# Substitutions in a minibinder designed against a Nitrosopumilales DNA primase

Target sequence (DNA primase, possibly a single domain): MEELTPQRVADILKDATKDIKQQTTEPKKVSEVDKQLADATSKVYNDLNETLEAVGLDSNNEQLFKVPISELVDKLSTQTGIKYLILDGIITQRLLDGANQSGIEYIVGHRIANVSNSDGVILKTFTELGIT

Starting binder (68 residues): SKVEEFAKKLLETLSEDELDEFLEAFQQGNLAPVVALMEKAGVKPEEVTPEEFYKVYKKILKALEEKS

Co-folded model of the target and the binder:
């Protein structure tokens, strides 16, 4: 039934630095992905906070758009190349559905509402990234 | 303050799902659900200025963050 666990954990962690797809349930430590996301987010946060707007960034962390959240889902239907979506608002099911259809990998907001089917998109809050 | 009073009424009356509905409707500019939920909580929409609406929104966000 069970095998070797404590010794194997060290090997798995070493292997994980190579190429691991982990939708981790371990949010305590900042991962490599979280570090990149926090860096990208912090560069736009001061201009974004208190605006009710959203920013889309490409894979080079270059801004593709900045639109009011009320126009965001429609914007996602026409914009390509979005890797990160950062908004001064809450992450809702409507937004997640639009992001899944647009190939967005990451969404950051103030709060994650009760959403389902987020396997294809990493959702984070500003607080989880250490941004206040 | 009036903003803190209104936020407290919403937080005490609405479920977490209704609070998320309030926040979503507000950020979308969809005022009908915002007004309906305020009335459910005993907050009169005509007593709230646009600036006060936003401050209530922010206080609800902060309160929900502290809860979770």
């Amino acid at each position: 039934m069970e095998e070797l666990t404590p010794q194997r954990v060290a090997d798995i962690l070493k292997d994980a630095t190579k190429d691991i797809k982990q939708q981790t349930t371990e949010p305590k430590k900042v991962s490599e992905v979280d570090k990149q996301l926090a860096d990208a987010t912090s560069k736009v946060y001061n201009d974004l906070n208190e605006t009710l707007e959203a920013v889309g960034l490409d894979s080079n962390n270059e801004q593709l758009f900045k639109v009011p959240i009320s126009e965001l889902v429609d914007k996602l239907s026409t914009q390509t190349g979005i890797k990160y979506l950062i908004l001064d608002g809450i992450i809702t099911q409507r937004l997640l559905d639009g992001a899944n259809q647009s190939g967005i990998e990451y969404i950051v907001g103030h709060r994650i509402a009760n959403v389902s089917n987020s396997d294809g998109v990493i959702l984070k809050t500003f607080t989880e990234l250490g941004i206040t | 303050s009036k903003v803190e009073e209104f936020a407290k009424k919403l937080l005490e009356t609405l479920s977490e799902d209704e609070l998320d509905e309030f926040l979503e409707a507000f950020q979308q500019g969809n005022l009908a659900p915002v007004v309906a939920l305020m009335e459910k909580a005993g907050v009169k929409p005509e007593e709230v200025t646009p600036e006060e609406f936003y401050k209530v929104y922010k206080k609800i966000l902060k309160a929900l963050e502290e809860k979770s």

The binder met the target through its helices 2 and 4. On helix 2, Glu16 and Asp20 formed salt bridges with target Arg111, and Glu24 hydrogen-bonded to target Thr92. Binder Leu23, Phe26 and Gln27 lay against target Ile90, Leu52 and Ile69, respectively. On helix 4, Tyr54 and Tyr57 also covered target Leu52, Lys58 paired with target Asp88, and Leu61, Leu64 and Glu65 met target His110, Arg111 and Thr127, respectively.

All structures and binding changes described here were computational predictions, not experimental observations. Each mutant was made from, and compared with, the best binder so far, termed the template.

## N30E/L61I

With N30E/L61I, predicted binding improved. Binder Asn30, a loop residue, had made no lasting contact, whereas Glu30 formed a salt bridge with target Arg94. Binder Glu24 and Gln28 also engaged that arginine. On helix 4, Ile61 kept the contact with target His110 and added one with Ile90. Either the charge pairing or the fuller nonpolar fit could have contributed. This mutant became the template.

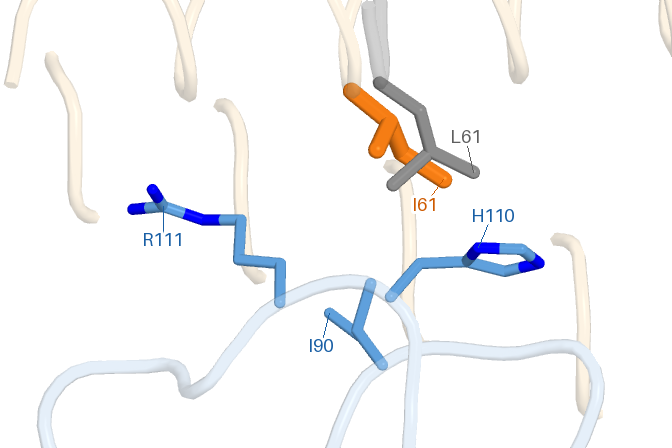
L61I beside target Ile90, His110 and Arg111, with the old side chain in gray, the new one in orange and target residues in blue. Each close-up shows one of several predicted models, with close polar atoms joined by dashes; a bond that most other predictions lack is treated as absent in the text.

## D20N/E65Q

Given D20N/E65Q, the mutant was expected to bind far more weakly than the template. Binder Asn20 still lay against target Ala113 and reached Asn114, but offered Arg111 only a hydrogen bond in place of a salt bridge. Binder Gln65 left target Thr127 for the backbone of His110. Removing two negative charges near an arginine was a plausible cause, and the template was kept.

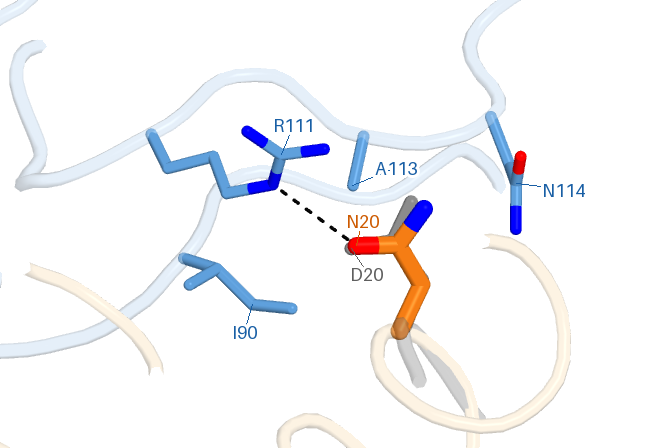
D20N with target Ile90, Arg111, Ala113 and Asn114.

## D20L/K58L

D20L/K58L yielded a binder predicted to grip the target much less firmly. Binder Leu20 retained the contact with target Ala113 but could not pair with Arg111. Binder Leu58 gave up the lysine's salt bridge to target Asp88 and hydrogen bond to His110, only grazing the surface. Binder Glu24 also lost its bond to target Thr92. A new backbone hydrogen bond from binder Leu64 to target Arg111 evidently did not compensate.

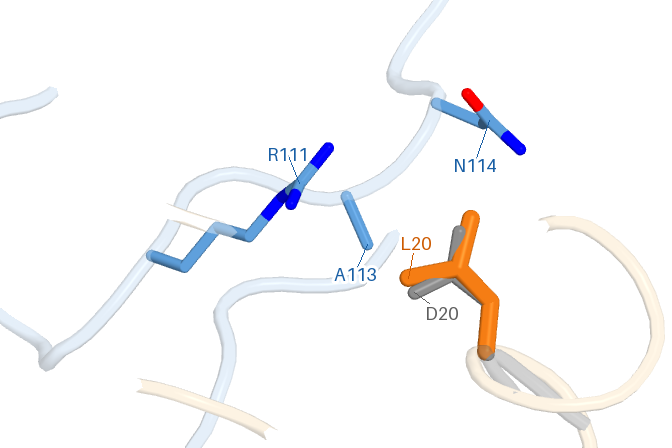
D20L with target Arg111, Ala113 and Asn114, the old binder superimposed on the new pose.

## D20G/E24G

Predicted binding worsened sharply with D20G/E24G. The two glycines stripped helix 2 of salt bridges to target Arg111 and Arg94 and of the hydrogen bond to Thr92, leaving only glancing contact with Ile90. Binder Gln28 also left target Arg94, although Lys58 gained a hydrogen bond to target Asn49. Glycine favors helices poorly, which may have compounded these losses.

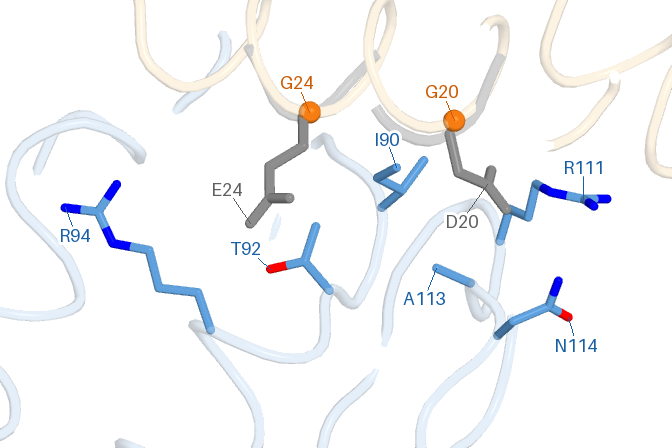
E24G and D20G with target Ile90, Thr92, Arg94 and Arg111.

## D17N/I61V

The D17N/I61V mutant was expected to fall short of the template in binding. Binder position 17, on helix 2, made no stable contact as either residue. Val61, one carbon smaller than isoleucine, still met target His110 but no longer reached Ile90. That gap was the likelier cause, and it came despite a new backbone hydrogen bond between binder Gln27 and target Ser70.

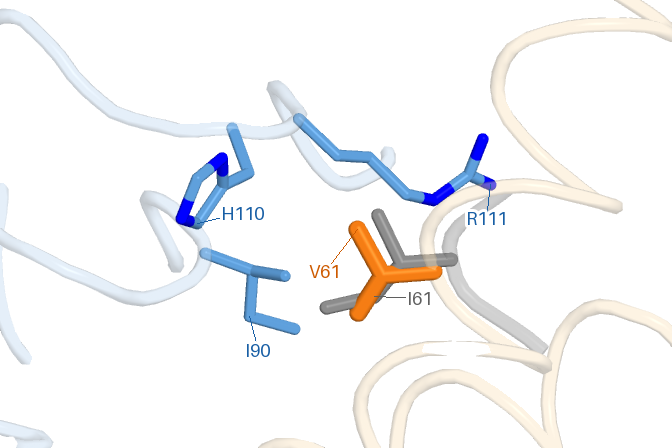
I61V with target Ile90, His110 and Arg111.

## D20V/K58Y

D20V/K58Y produced a much weaker modelled grip on the target. Binder Tyr58 lay against target Glu50 and Asp88, replacing the lysine's salt bridge to Asp88 with a hydrogen bond. Binder Val20 touched target Ala113 but left Arg111 without one of its acidic partners, and the bridge from binder Glu24 to target Arg94 also disappeared. Lost charge pairing probably outweighed the new contacts.

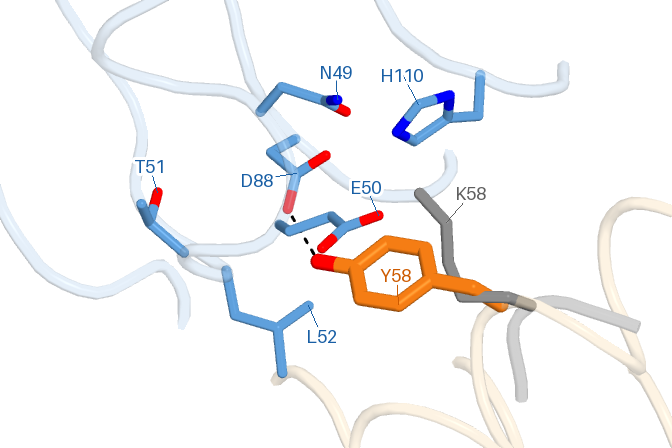
K58Y with target Glu50, Leu52, Asp88 and His110.

## K58M/K62A

With K58M/K62A, predicted binding improved. Binder Met58 surrendered the salt bridge to target Asp88 and rested against His110 instead of hydrogen-bonding to it. Position 62 made no persistent contact before or after, but nearby binder Glu65 gained a salt bridge with target Arg111. Methionine may have suited the histidine ring, or removing two lysines may have eased the approach of helix 4 to the arginine. Both substitutions were carried forward in the new template.

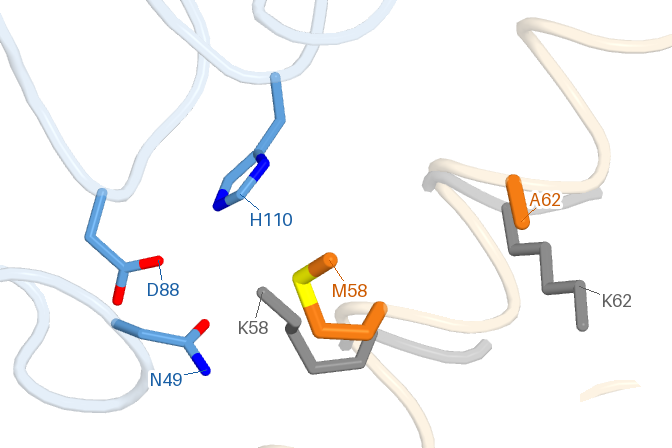
K58M and K62A with target Asn49, Asp88 and His110.

## F26Y/Q28R

Given F26Y/Q28R, binding was expected to be weaker than the template's. Binder Tyr26 covered target Leu52 as phenylalanine had. Binder Gln28 had only skimmed the target, whereas Arg28 brought a positive charge against target Arg94. The binder shifted position, and its Glu30 lost the bridge to that arginine, consistent with charge repulsion.

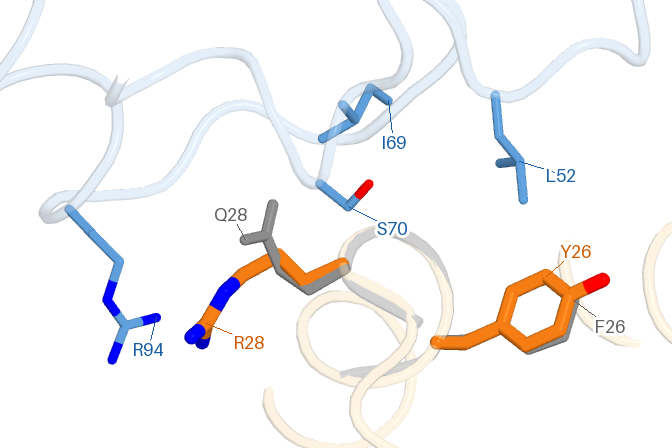
Q28R and F26Y with target Leu52, Ile69, Ser70 and Arg94.

## L23M/Q28F

L23M/Q28F yielded a binder predicted to hold the target less firmly. Binder Met23 preserved the contact with target Ile90, and Phe28 spread across target Ile69, Arg94 and Leu95. Binder Gln27 and Tyr57 gained hydrogen bonds to the target backbone, but Glu24 lost its salt bridge to target Arg94. The ring may have disturbed the arginine's pairing.

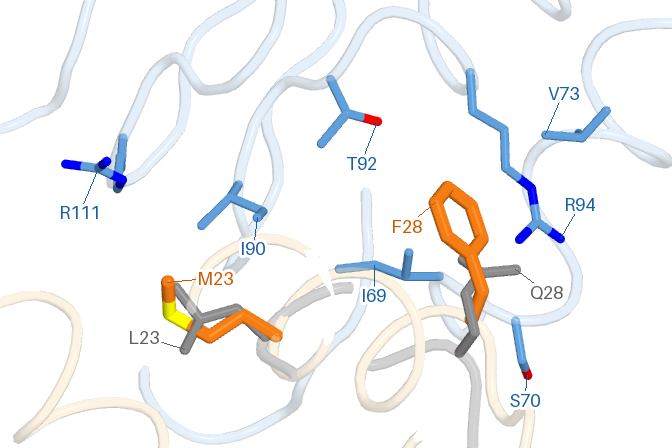
Q28F and L23M with target Ile69, Ile90, Thr92 and Arg94.

## Q28F/E65A

Predicted binding worsened with Q28F/E65A. Binder Phe28 again added contacts, here with target Ile69, Val73 and Arg94, while Ala65 was too short to keep the glutamate's hold on target Arg111. Either substitution could have been responsible, but Phe28 had now enlarged the contact in two mutants without a net predicted benefit.

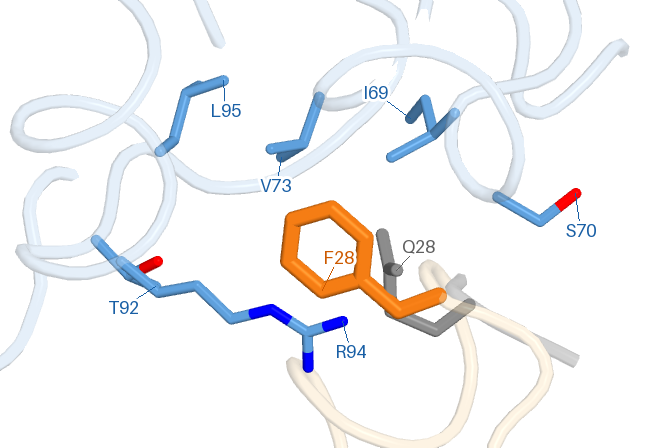
Q28F with target Ile69, Val73, Arg94 and Leu95.

## Y54F/Y57H

The Y54F/Y57H mutant was expected to fall far short of the template in binding. In the template, binder Tyr54 hydrogen-bonded to target Asp88 and the backbone of Glu50. Phe54, lacking the hydroxyl, lost both bonds while staying against Glu50 and Leu52. The smaller, more polar His57 only brushed target Leu52, and binder Glu65 lost its bridge to target Arg111. Polar anchoring and nonpolar cover probably both mattered.

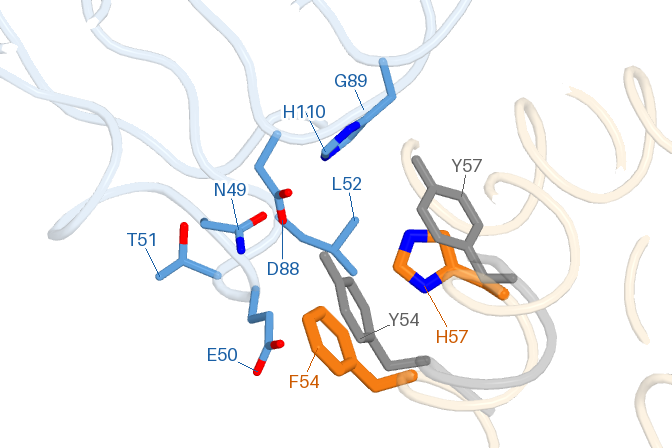
Y54F and Y57H with target Glu50, Leu52, Asp88 and His110.

## F26V/L64F

F26V/L64F gave a binder with a much looser predicted grip. Binder Val26 scarcely reached target Leu52, which the phenylalanine ring had covered. Binder Phe64 lay against target Arg111 as leucine had, but neighboring Glu65 moved from that arginine to target Thr127. Uncovering the leucine and crowding the arginine were both plausible causes.

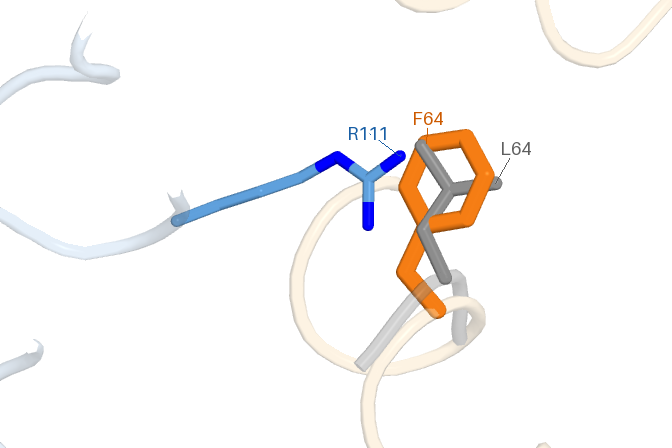
L64F with target Arg111.

## E16Y/E24Y

With E16Y/E24Y, predicted binding worsened. Binder Tyr16 lost the salt bridge to target Arg111 and found no other partner. Tyr24 remained against target Thr92 without hydrogen-bonding to it, and held Arg94 by a hydrogen bond rather than a salt bridge. Binder Glu30 also released that arginine. Neutral rings appeared to be poor replacements for these acids.

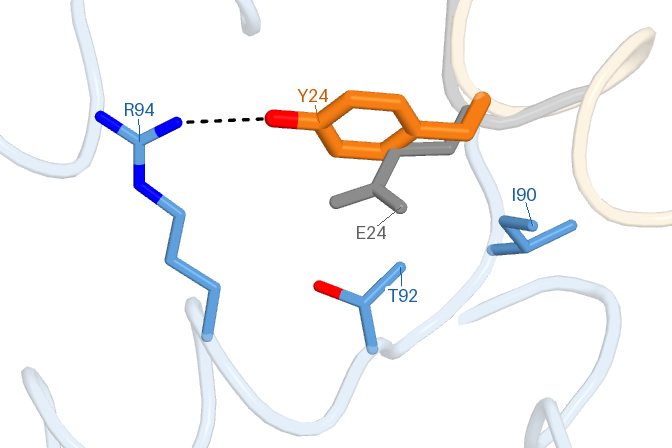
E24Y with target Ile90, Thr92 and Arg94.

## Q27D/Y57W

Given Q27D/Y57W, the mutant was expected to bind far less well than the template. Binder Asp27 kept the glutamine's contact with target Ile69 and its hydrogen bond to the Ile90 backbone. Trp57 extended beyond target Leu52 to Gly89, Ile90 and His110. However, binder Glu24 and Glu30 both lost their bridges to target Arg94, and Glu24 lost its bond to Thr92. The shorter acid or the larger ring may have disturbed the seating of helix 2.

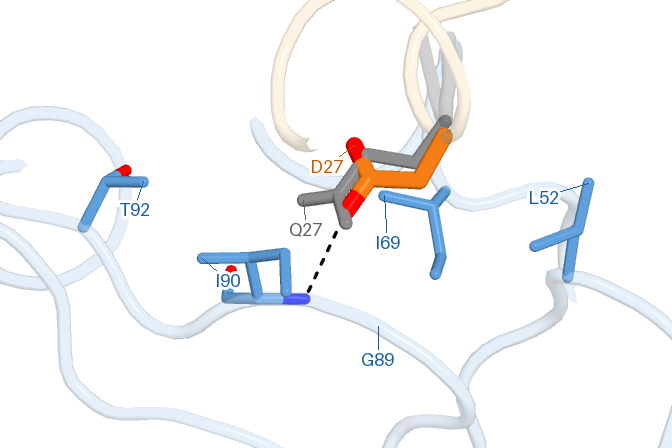
Q27D with target Leu52, Ile69, Ile90 and Thr92.

## I61V/E65L

I61V/E65L yielded a binder predicted to grip the target less firmly. Binder Leu65 stayed against target Arg111 but could not form a salt bridge, and binder Tyr57 gained a hydrogen bond to the target Ile90 backbone. Val61 again failed to reach target Ile90. The same gap in both Val61 mutants suggested that the extra carbon of isoleucine was useful.

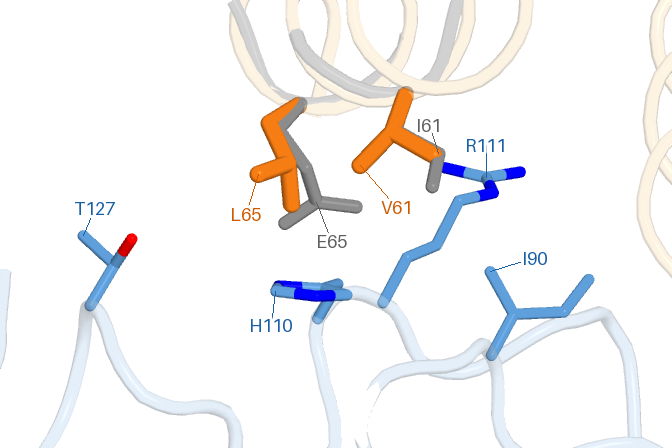
E65L and I61V with target Ile90, His110 and Arg111, the old binder superimposed on the new pose.

## Q28S/E65R

Predicted binding worsened with Q28S/E65R. Binder Ser28 made only faint contact with target Ser70, replacing contacts that had already been marginal. Binder Arg65 left target Arg111 and hydrogen-bonded to Thr127. Reversing the charge near an arginine was the more evident liability.

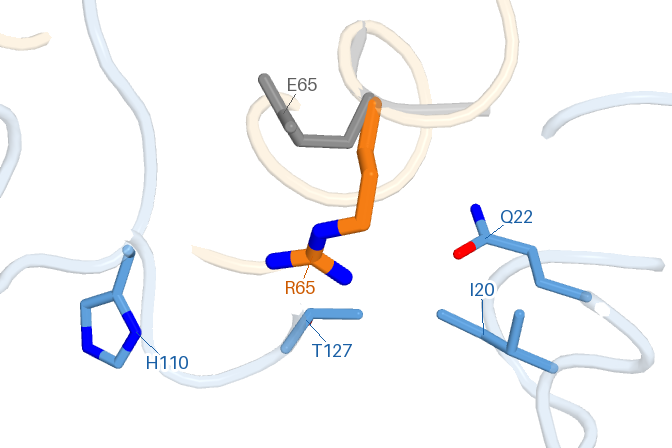
E65R with target Gln22, His110 and Thr127, the old binder superimposed on the new pose.

## D20L/M58Q

The D20L/M58Q mutant was expected to fall far below the template in binding. Binder Leu20 again kept target Ala113 but forfeited the bridge to Arg111, and Gln58 lost the methionine's contact with target His110. Binder Glu65 and Glu24 lost their bonds to target Arg111 and Thr92, respectively, although Asp17 and Leu64 gained hydrogen bonds. Every mutant lacking Asp20 had shown a large predicted loss, which implicated its charge even though it was never replaced alone.

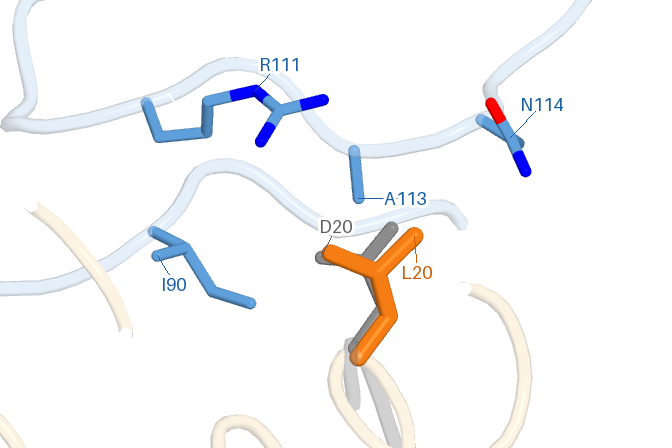
D20L with target Ile90, Arg111, Ala113 and Asn114.

## Q28T/E65W

Q28T/E65W yielded a binder predicted to grip the target about as firmly as the template did. Binder Thr28 remained at the fringe of the site, and Gln27 gained contact with target Ile90. Binder Trp65 abandoned target Arg111 and lay against Thr127. These contacts may have offset the lost salt bridge, which was evidently not indispensable. The template was retained.

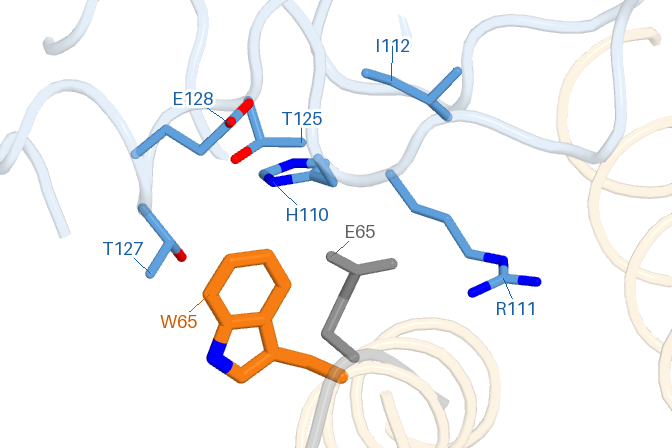
E65W with target His110, Arg111, Thr125 and Thr127.

## L64W/E65Q

With L64W/E65Q, predicted binding worsened greatly. Binder Trp64 lay against target Arg111, while Gln65 traded the salt bridge for a hydrogen bond to the target His110 backbone. Binder Glu16 also lost its bridge to the arginine. As with Phe64, a bulky ring may have interfered with the acids gathered there.

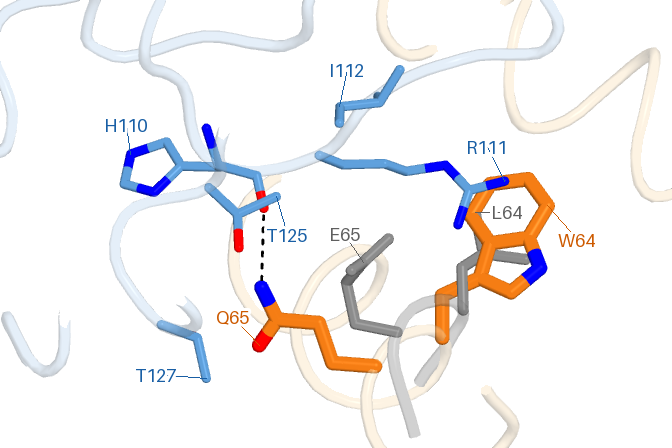
E65Q and L64W with target His110, Arg111, Ile112 and Thr127.

## What the predictions favored at this site

The best design carried N30E/K58M/L61I/K62A. It was predicted to bind far better than the starting binder, and its interface was modelled with confidence.

Final binder: SKVEEFAKKLLETLSEDELDEFLEAFQQGELAPVVALMEKAGVKPEEVTPEEFYKVYMKIIAALEEKS

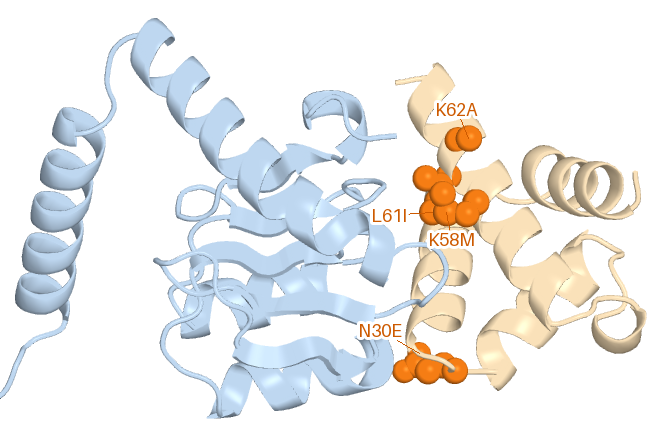
The final complex, with the target in pale blue, the binder in pale orange and side chains that differ from the start as orange spheres.

Because substitutions were made in pairs, preferences at single positions remained inferences. The predictions favored acidic binder residues around two target arginines: Glu16, Glu65 and especially Asp20 at Arg111, and Glu24 and Glu30 at Arg94. They also favored nonpolar cover, with binder Phe26, Tyr54 and Tyr57 over target Leu52, Leu23 and Ile61 against Ile90, and Met58 and Ile61 against His110. Polar anchors came from binder Tyr54, bonded to target Glu50 and Asp88, and Gln27, bonded to the target Ile90 backbone.

The predictions disfavored neutral residues at binder position 20, smaller side chains at 26, 57 and 61, loss of the Tyr54 hydroxyl, and positive charge at 28 or 65. Added bulk at 28, 57 or 64 brought no net predicted gain, and often coincided with the loss of salt bridges to the target's arginines.